A lone glutamate sits among lysines, an arginine and a patch of hydrophobic side chains on one face of a plasmid stabilization system protein from Bacillales. This surface, part helix and part strand, is the target for a nanobody.

Target sequence: MYDLKIDKQAAMYLKKADELTRKKLINALTELAEAPFSDPNVKRLKGYTDLFRKRVGDFRIIFEINQGNLIVLILKIGSPSDIYKK

Starting nanobody: QLQLVESGGGLVQPGGSLRLSCEASGFADFTLGEGWYRQAPGKQRELVAFIGPGGLTDYADSVKGRFTISRDNAKNTVYLQMNSLRPEDTAIYYCAKLVLEPENETYKMYRYWGKGTPVTVSS

Predicted starting complex, target first:
């Protein structure tokens, strides 16, 4: 079981999301904390060594994993059209 | 000191009712939601009912129509009204609060638990 740390963008996204969307995202984050390597909706991002994404309906969660400290760091949450923008 | 204190559990006959309460104190951080979980002997802890910060509720299929979650923000208290209780509802019931806590330059998503209140449904 991993601790979740959440970067400011992702935290603000959660705070501003409508309640139904927020519930879906919270469930997805809990699944990542429980078993990030066993999640079928998780893929490593092509072109990056340490970044992963989890698909949640119309949303994507970008994150990295620190196995040594058992931390999942959530970097960004957004739609597919927005999530890969700089 | 952050605390969640459950009350209202006990022994009740099948078909009876109980109302659980969970009073929260010391929480200042952003709340993502609150809920009730239960754990029967030899089983995993399962979500029973959830209430979001805006009042959106959700229930496990096994309790829909029988259980109602509600919140009184003025009292920092979440309730679970349990009606038409069945022997399979027997479990320890836990209140939980999911928060975002600021930590340096990030946030930490943390689920706090109460100590639990036992509910026994038996004739």
């Amino acid at each position: 079981m991993y601790d979740l740390k959440i970067d400011k963008q992702a935290a603000m996204y959660l705070k501003k999301a409508d309640e139904l969307t927020r519930k879906k995202l919270i469930n997805a984050l809990t699944e990542l904390a429980e078993a990030p390597f066993s999640d079928p909706n998780v893929k490593r991002l092509k072109g990056y060594t340490d970044l992963f994404r989890k698909r949640v309906g119309d949303f994507r969660i970008i994150f990295e994993i620190n196995q040594g400290n058992l931390i999942v760091l959530i970097l960004k949450i957004g739609s597919p059209s927005d999530i890969y923008k700089k | 000191q952050l605390q969640l204190v459950e009350s209202g559990g006990g022994l009740v006959q099948p078909g009876g009712s109980l109302r659980l309460s969970c009073e929260a104190s010391g929480f200042a951080d952003f709340t993502l939601g609150e809920g009730w979980y239960r754990q029967a002997p030899g089983k995993q802890r399962e979500l029973v009912a959830f209430i979001g910060p805006g009042g959106l509720t959700d229930y496990a299929d096994s309790v829909k129509g029988r259980f109602t979650i509600s919140r009184d923000n003025a009292k920092n208290t979440v309730y679970l009204q349990m009606n038409s209780l069945r022997p399979e509802d027997t479990a320890i019931y836990y209140c939980a609060k999911l928060v975002l806590e600021p930590e340096n330059e990030t946030y930490k998503m943390y689920r706090y638990w109460g100590k639990g209140t036992p509910v026994t449904v038996s004739s």

Numbering is sequential along each chain, with no antibody scheme applied. The nanobody's CDR2 meets the target's Glu19, Leu20 and Lys23, CDR1 touches Lys15 and Ile26, and CDR3 reaches the strand from Leu4 to Ile6. Each candidate is built on and compared with the reference, the best design so far. All structures and outcomes here are computed predictions, untested by experiment.

Problem: The binder's Tyr107 shares a backbone hydrogen bond with the target's Ile6 and rests against Lys8 and Ala11. What happens on changing tyrosine 107 to phenylalanine?

Solution: Predicted affinity is essentially unchanged, and the reference stays. Phenylalanine keeps the same contacts, although the binder's Leu100 slips off the target's Ala11. The hydroxyl appears to contribute little.

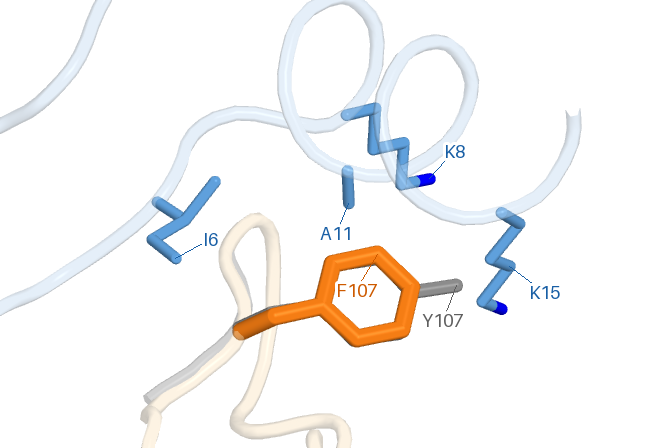
Tyrosine 107 to phenylalanine, with the old side chain gray, the new one orange and the target's Ile6, Lys8, Ala11 and Lys15 blue. Only one of the repeated predictions is pictured each time, with dashes for its possible hydrogen bonds; the description keeps to bonds found in a majority of the models.

Problem: In CDR2, Leu56 lies against the target's Glu19 and Leu20. How does changing leucine 56 to valine fare?

Solution: The candidate ranks lower. It cannot be placed on the target with confidence, so its contacts are unknown. Valine may be too short to cover the same stretch of helix.

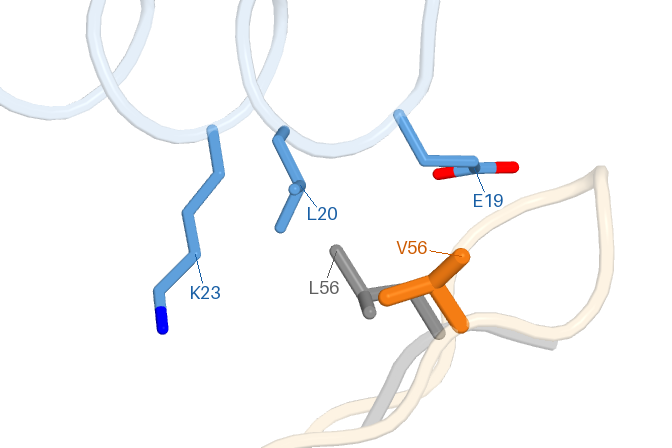
Leucine 56 to valine, near the target's Glu19, Leu20 and Lys23.

Problem: The binder's Gly54 hydrogen bonds through its backbone to the target's Glu19. What follows from changing glycine 54 to glutamate?

Solution: Predicted affinity increases, and this candidate becomes the reference. Glu54 keeps the hydrogen bond and lays its side chain against Glu19, while the binder's Met109 gains contact with the target's Ile26. Neighboring negative charges normally repel, so the added packing presumably outweighs that cost.

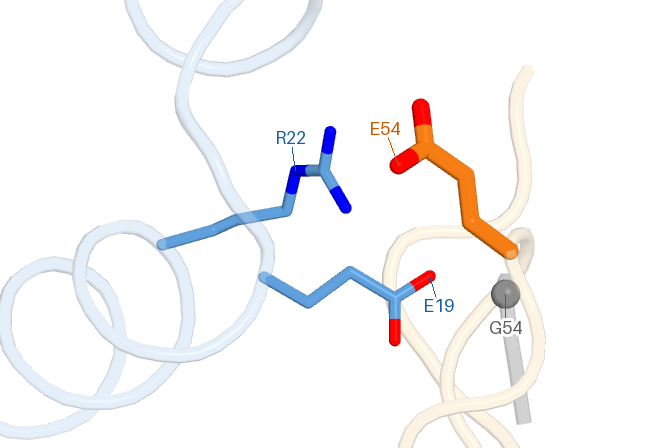
Glycine 54 to glutamate, beside the target's Glu19 and Arg22.

Problem: Met109 in CDR3 now touches the target's Leu4 and Ile26. What does changing methionine 109 to glutamine do?

Solution: It is expected to reduce affinity sharply. No reliable binding arrangement emerges. Glutamine is similar in length, but its polar amide probably suits these hydrophobic neighbors poorly, since it would give up water without finding a partner.

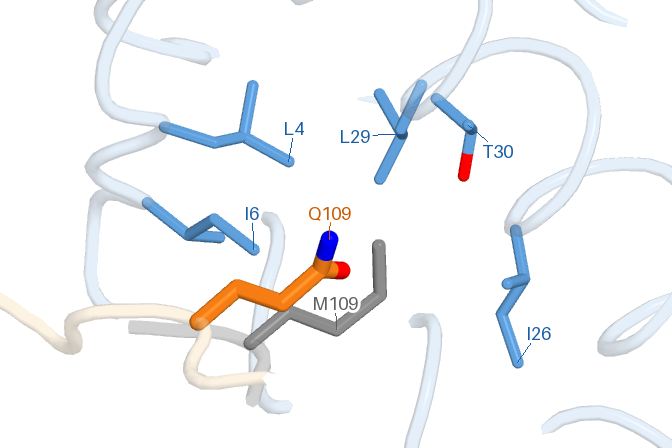
Methionine 109 to glutamine, among the target's Leu4, Ile6, Ile26, Leu29 and Thr30.

Problem: The binder's Leu100 sits against the target's Ala11 and Lys15. What is the effect of changing leucine 100 to glycine?

Solution: This candidate scores far below the reference. Its position on the target is uncertain. Glycine removes the side chain and frees the backbone, so lost packing and a looser CDR3 are both plausible causes.

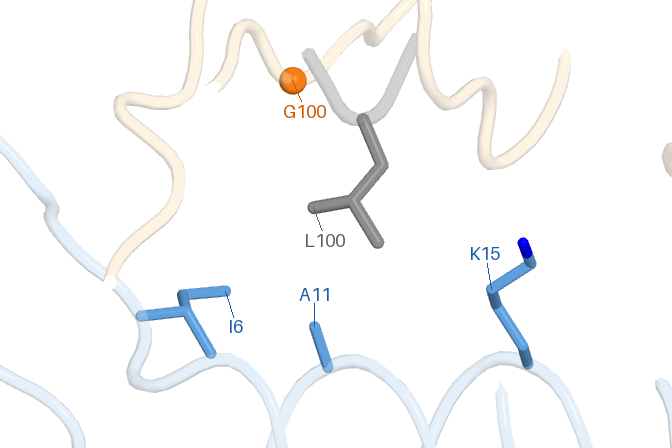
Leucine 100 to glycine, with the target's Ile6, Ala11 and Lys15.

Problem: Lys108 of the binder only grazes the target's Leu4. Does changing lysine 108 to arginine matter?

Solution: The substitution is predicted to boost binding and is carried forward. Arginine also just brushes Leu4, but the binder's Met109 now reaches the target's Leu29. A salt bridge seen in the starting design, from the binder's Glu103 to the target's Lys5, also returns. The benefit may be indirect, through the way CDR3 sits.

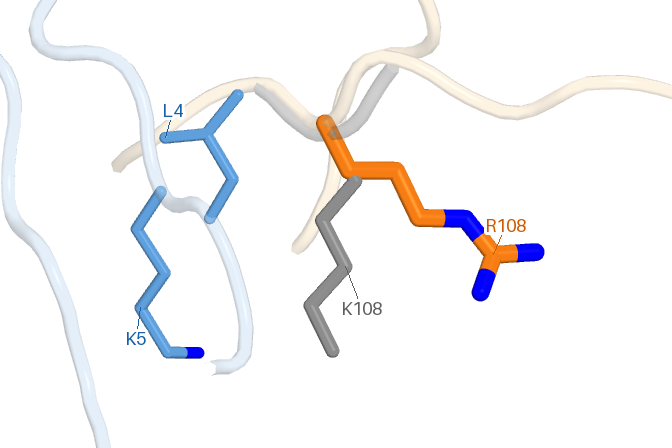
Lysine 108 to arginine, near the target's Leu4 and Lys5.

Problem: In the reference, Phe30 of CDR1 leans on the target's Lys15 and Arg22. What comes of changing phenylalanine 30 to tryptophan?

Solution: Predicted affinity decreases. Tryptophan holds on to Lys15, but both it and the binder's Leu32 lose touch with Arg22. The larger ring system seems to fit less well against the hydrocarbon stems of these basic residues.

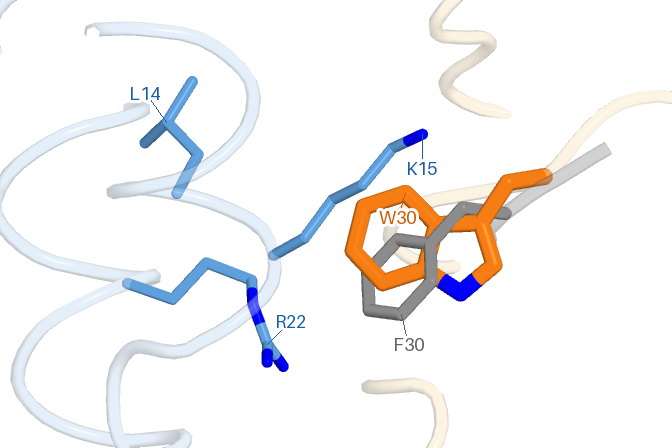
Phenylalanine 30 to tryptophan, with the target's Leu14, Lys15 and Arg22.

Problem: The binder's Asp58 contacts the target's Lys23 and forms a salt bridge with it. How does changing aspartate 58 to glutamate compare?

Solution: It ranks lower. The salt bridge survives, and the binder's Met109 gains a backbone hydrogen bond to the target's Leu4 and contact with Ile6. However, Phe30 and Leu32 in CDR1 both leave the target's Arg22. Accommodating the longer acid may shift the nanobody at CDR1's expense.

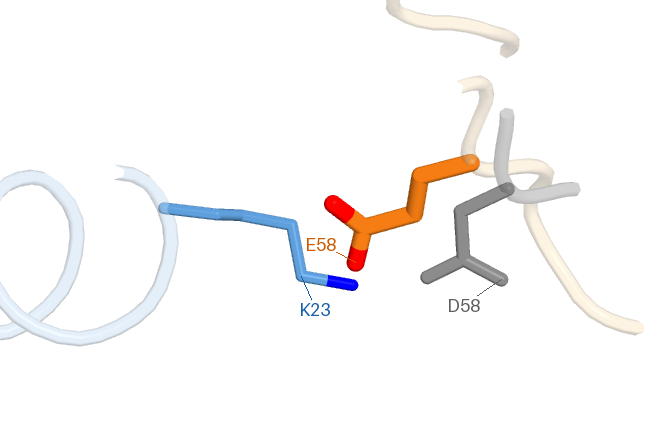
Aspartate 58 to glutamate, beside the target's Lys23.

Problem: The binder's Glu54 lies against the target's Glu19 and hydrogen bonds to it through the backbone. What about changing glutamate 54 to aspartate?

Solution: Predicted affinity decreases steeply. Asp54 makes no lasting contact, the binder's Leu56 loses its backbone hydrogen bond to Glu19, and its Phe30 leaves the target's Arg22. Aspartate likely brings the same repulsive charge without enough length to compensate through packing.

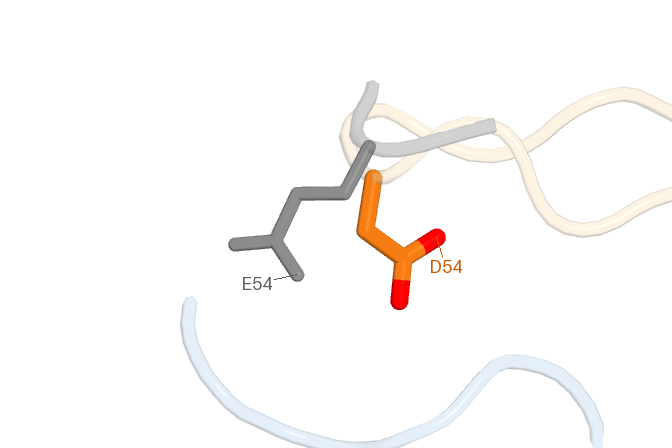
Glutamate 54 to aspartate, with the old binder laid onto the new pose and no target residue close enough to draw.

Problem: The ring of the binder's Phe30 spans the target's Lys15 and Arg22. What results from changing phenylalanine 30 to asparagine?

Solution: The substitution is predicted to diminish binding greatly. Asparagine finds no stable partner, and the binder's Leu32 loses Arg22 as well. A small polar group apparently cannot replace the broad aromatic surface.

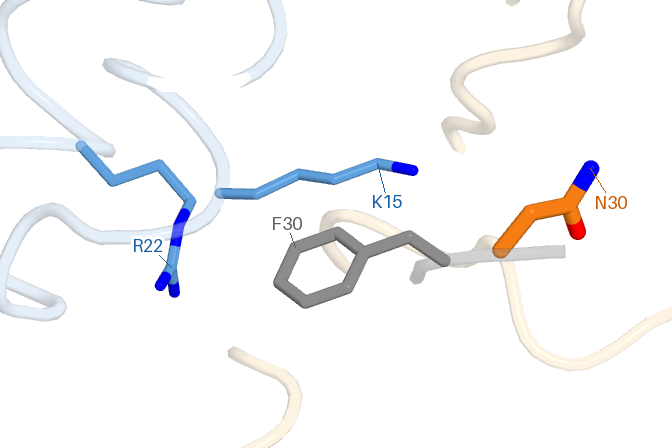
Phenylalanine 30 to asparagine, near the target's Lys15 and Arg22.

Problem: The binder's Leu56 touches the target's Glu19 and Leu20, with a backbone hydrogen bond to the former. Where does changing leucine 56 to tryptophan lead?

Solution: The candidate scores below the reference. Tryptophan trades Leu20 for the target's Lys23, and binder positions 54 and 56 both lose their hydrogen bonds to Glu19. The target's Arg22 leaves CDR1 for a salt bridge with the binder's Glu54. The bulky ring probably displaces CDR2, costing more than the new contacts repay.

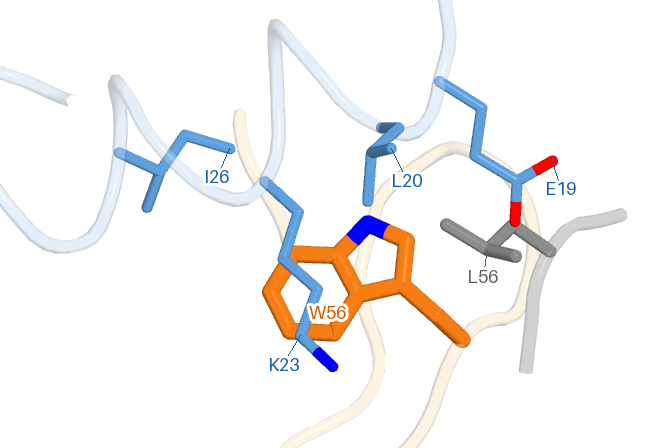
Leucine 56 to tryptophan, with the target's Glu19, Leu20, Lys23 and Ile26.

Problem: The binder's Tyr107 still rests on the target's Lys8 and Ala11, its backbone paired with Ile6. What does changing tyrosine 107 to glutamate bring?

Solution: It is expected to enhance affinity, and the candidate becomes the reference. Glu107 keeps the Ile6 and Ala11 contacts, leaves Lys8 and forms a salt bridge with the target's Lys15. Nearby, the binder's Glu103 gains a backbone hydrogen bond to Lys8, though its Phe30 and Leu100 each give up some packing. An acid plausibly suits these lysine-rich surroundings better than either aromatic ring.

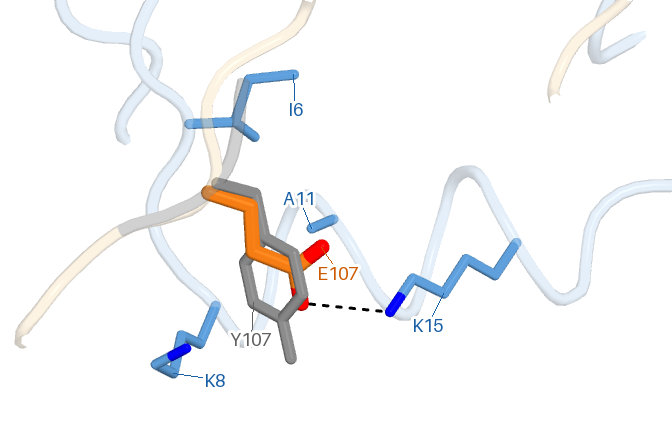
Tyrosine 107 to glutamate, among the target's Ile6, Lys8, Ala11 and Lys15.

Problem: Arg108 of the binder makes only glancing contact with the target's Leu4 and Lys5. How does changing arginine 108 to tyrosine turn out?

Solution: This candidate ranks far lower. Tyrosine settles against Lys5, while the binder's Glu103 loses both its salt bridge to that lysine and its hydrogen bond to the target's Lys8. A new backbone bond from the binder's Glu105 to Lys8 evidently falls short of compensating. Again, position 108 seems to act through its neighbors.

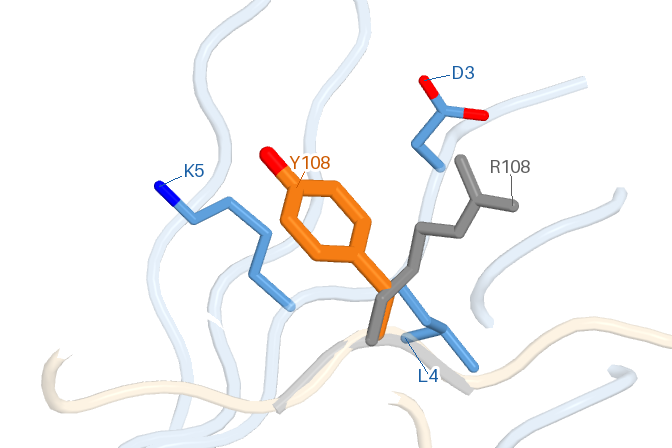
Arginine 108 to tyrosine, beside the target's Asp3, Leu4 and Lys5.

Problem: The binder's Phe30 now touches only Lys15 on the target. What happens on changing phenylalanine 30 to glutamine?

Solution: A large drop in affinity is predicted. Glutamine has no persistent contact, and the binder's Leu32 loses the target's Leu14, although Arg108 in CDR3 gains a salt bridge to the target's Asp3. Together with asparagine, this suggests that the position needs a nonpolar surface.

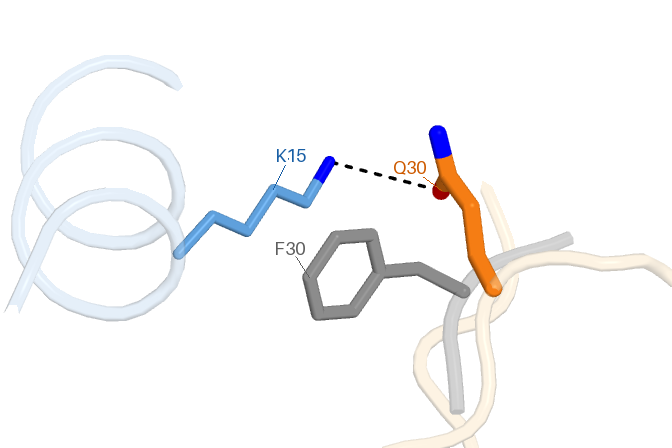
Phenylalanine 30 to glutamine, near the target's Lys15.

Problem: In the reference, the binder's Leu100 rests on the target's Lys15. What is the effect of changing leucine 100 to isoleucine?

Solution: The candidate scores far below the reference. Isoleucine touches the target's Ala11 and Leu14 as well as Lys15, but the binder's Leu32, Glu103 and Thr106 each lose a contact. Branching next to the backbone may distort the loop, though the contacts do not explain so large a drop.

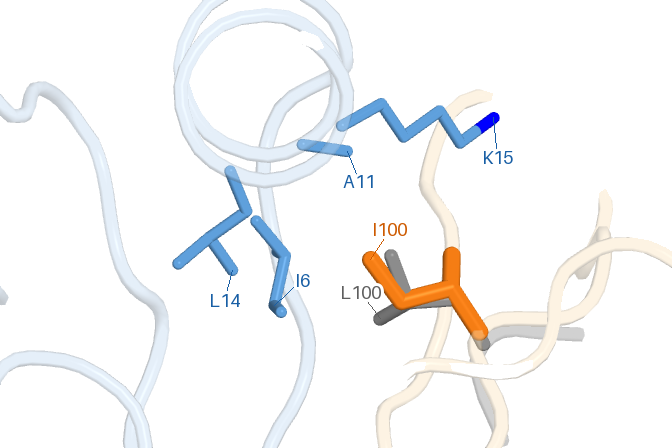
Leucine 100 to isoleucine, with the target's Ile6, Ala11, Leu14 and Lys15.

Problem: The binder's Glu103 lies along the target's Lys5, forms a salt bridge with it and makes a backbone hydrogen bond to Lys8. What follows from changing glutamate 103 to tyrosine?

Solution: It is predicted to diminish binding. Tyrosine keeps only the packing against Lys5, and the binder's Met109 loses its backbone bond to the target's Leu4. Phe30 and Leu100 of the binder regain some contact, apparently too little to replace the lost polar interactions.

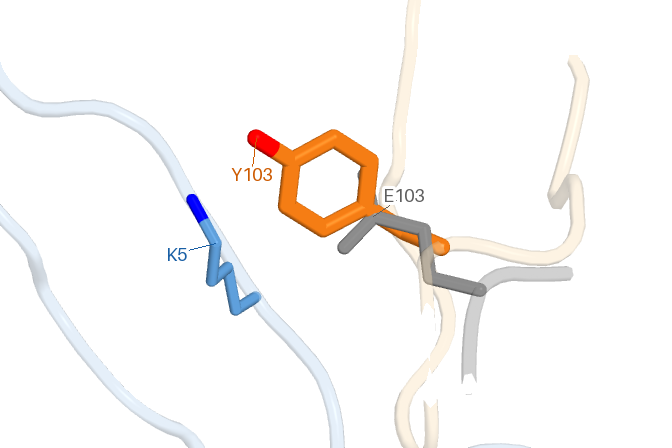
Glutamate 103 to tyrosine, beside the target's Lys5.

The best design overall combines glycine 54 to glutamate, lysine 108 to arginine and tyrosine 107 to glutamate. It ranks far higher than the start, and its interface is modelled with confidence.

Final nanobody: QLQLVESGGGLVQPGGSLRLSCEASGFADFTLGEGWYRQAPGKQRELVAFIGPEGLTDYADSVKGRFTISRDNAKNTVYLQMNSLRPEDTAIYYCAKLVLEPENETERMYRYWGKGTPVTVSS

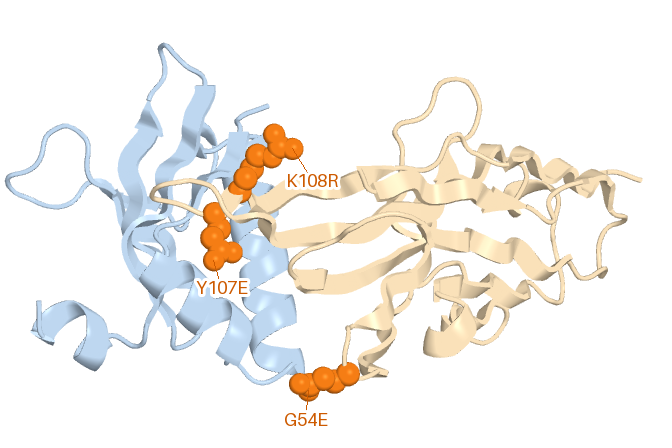
The final complex, with the target pale blue, the binder pale orange and the side chains that differ from the start as orange spheres.

Against this target, the predictions favor acids facing the lysines: the binder's Asp58, Glu103 and Glu107 pair with the target's Lys23, Lys5 and Lys15, respectively. Backbone hydrogen bonds tie binder positions 54 to 56 to the target's Glu19, and positions 107 and 109 to its strand. Packing is best supplied by the binder's Phe30, Leu56, Leu100 and Met109, with Leu32 and Leu98, neither varied here, covering the target's Ile26. Glutamate is preferred at binder position 54 despite the like charge nearby, and arginine at 108, probably as support for CDR3.

The predictions disfavor polar amides at binder positions 30 and 109, tryptophan at 30 and 56, glycine at 100 and tyrosine at 103 and 108. They also call for care with conservative substitutions: valine at 56, isoleucine at 100, aspartate at 54 and glutamate at 58 all preserve the chemistry, change the shape and rank lower.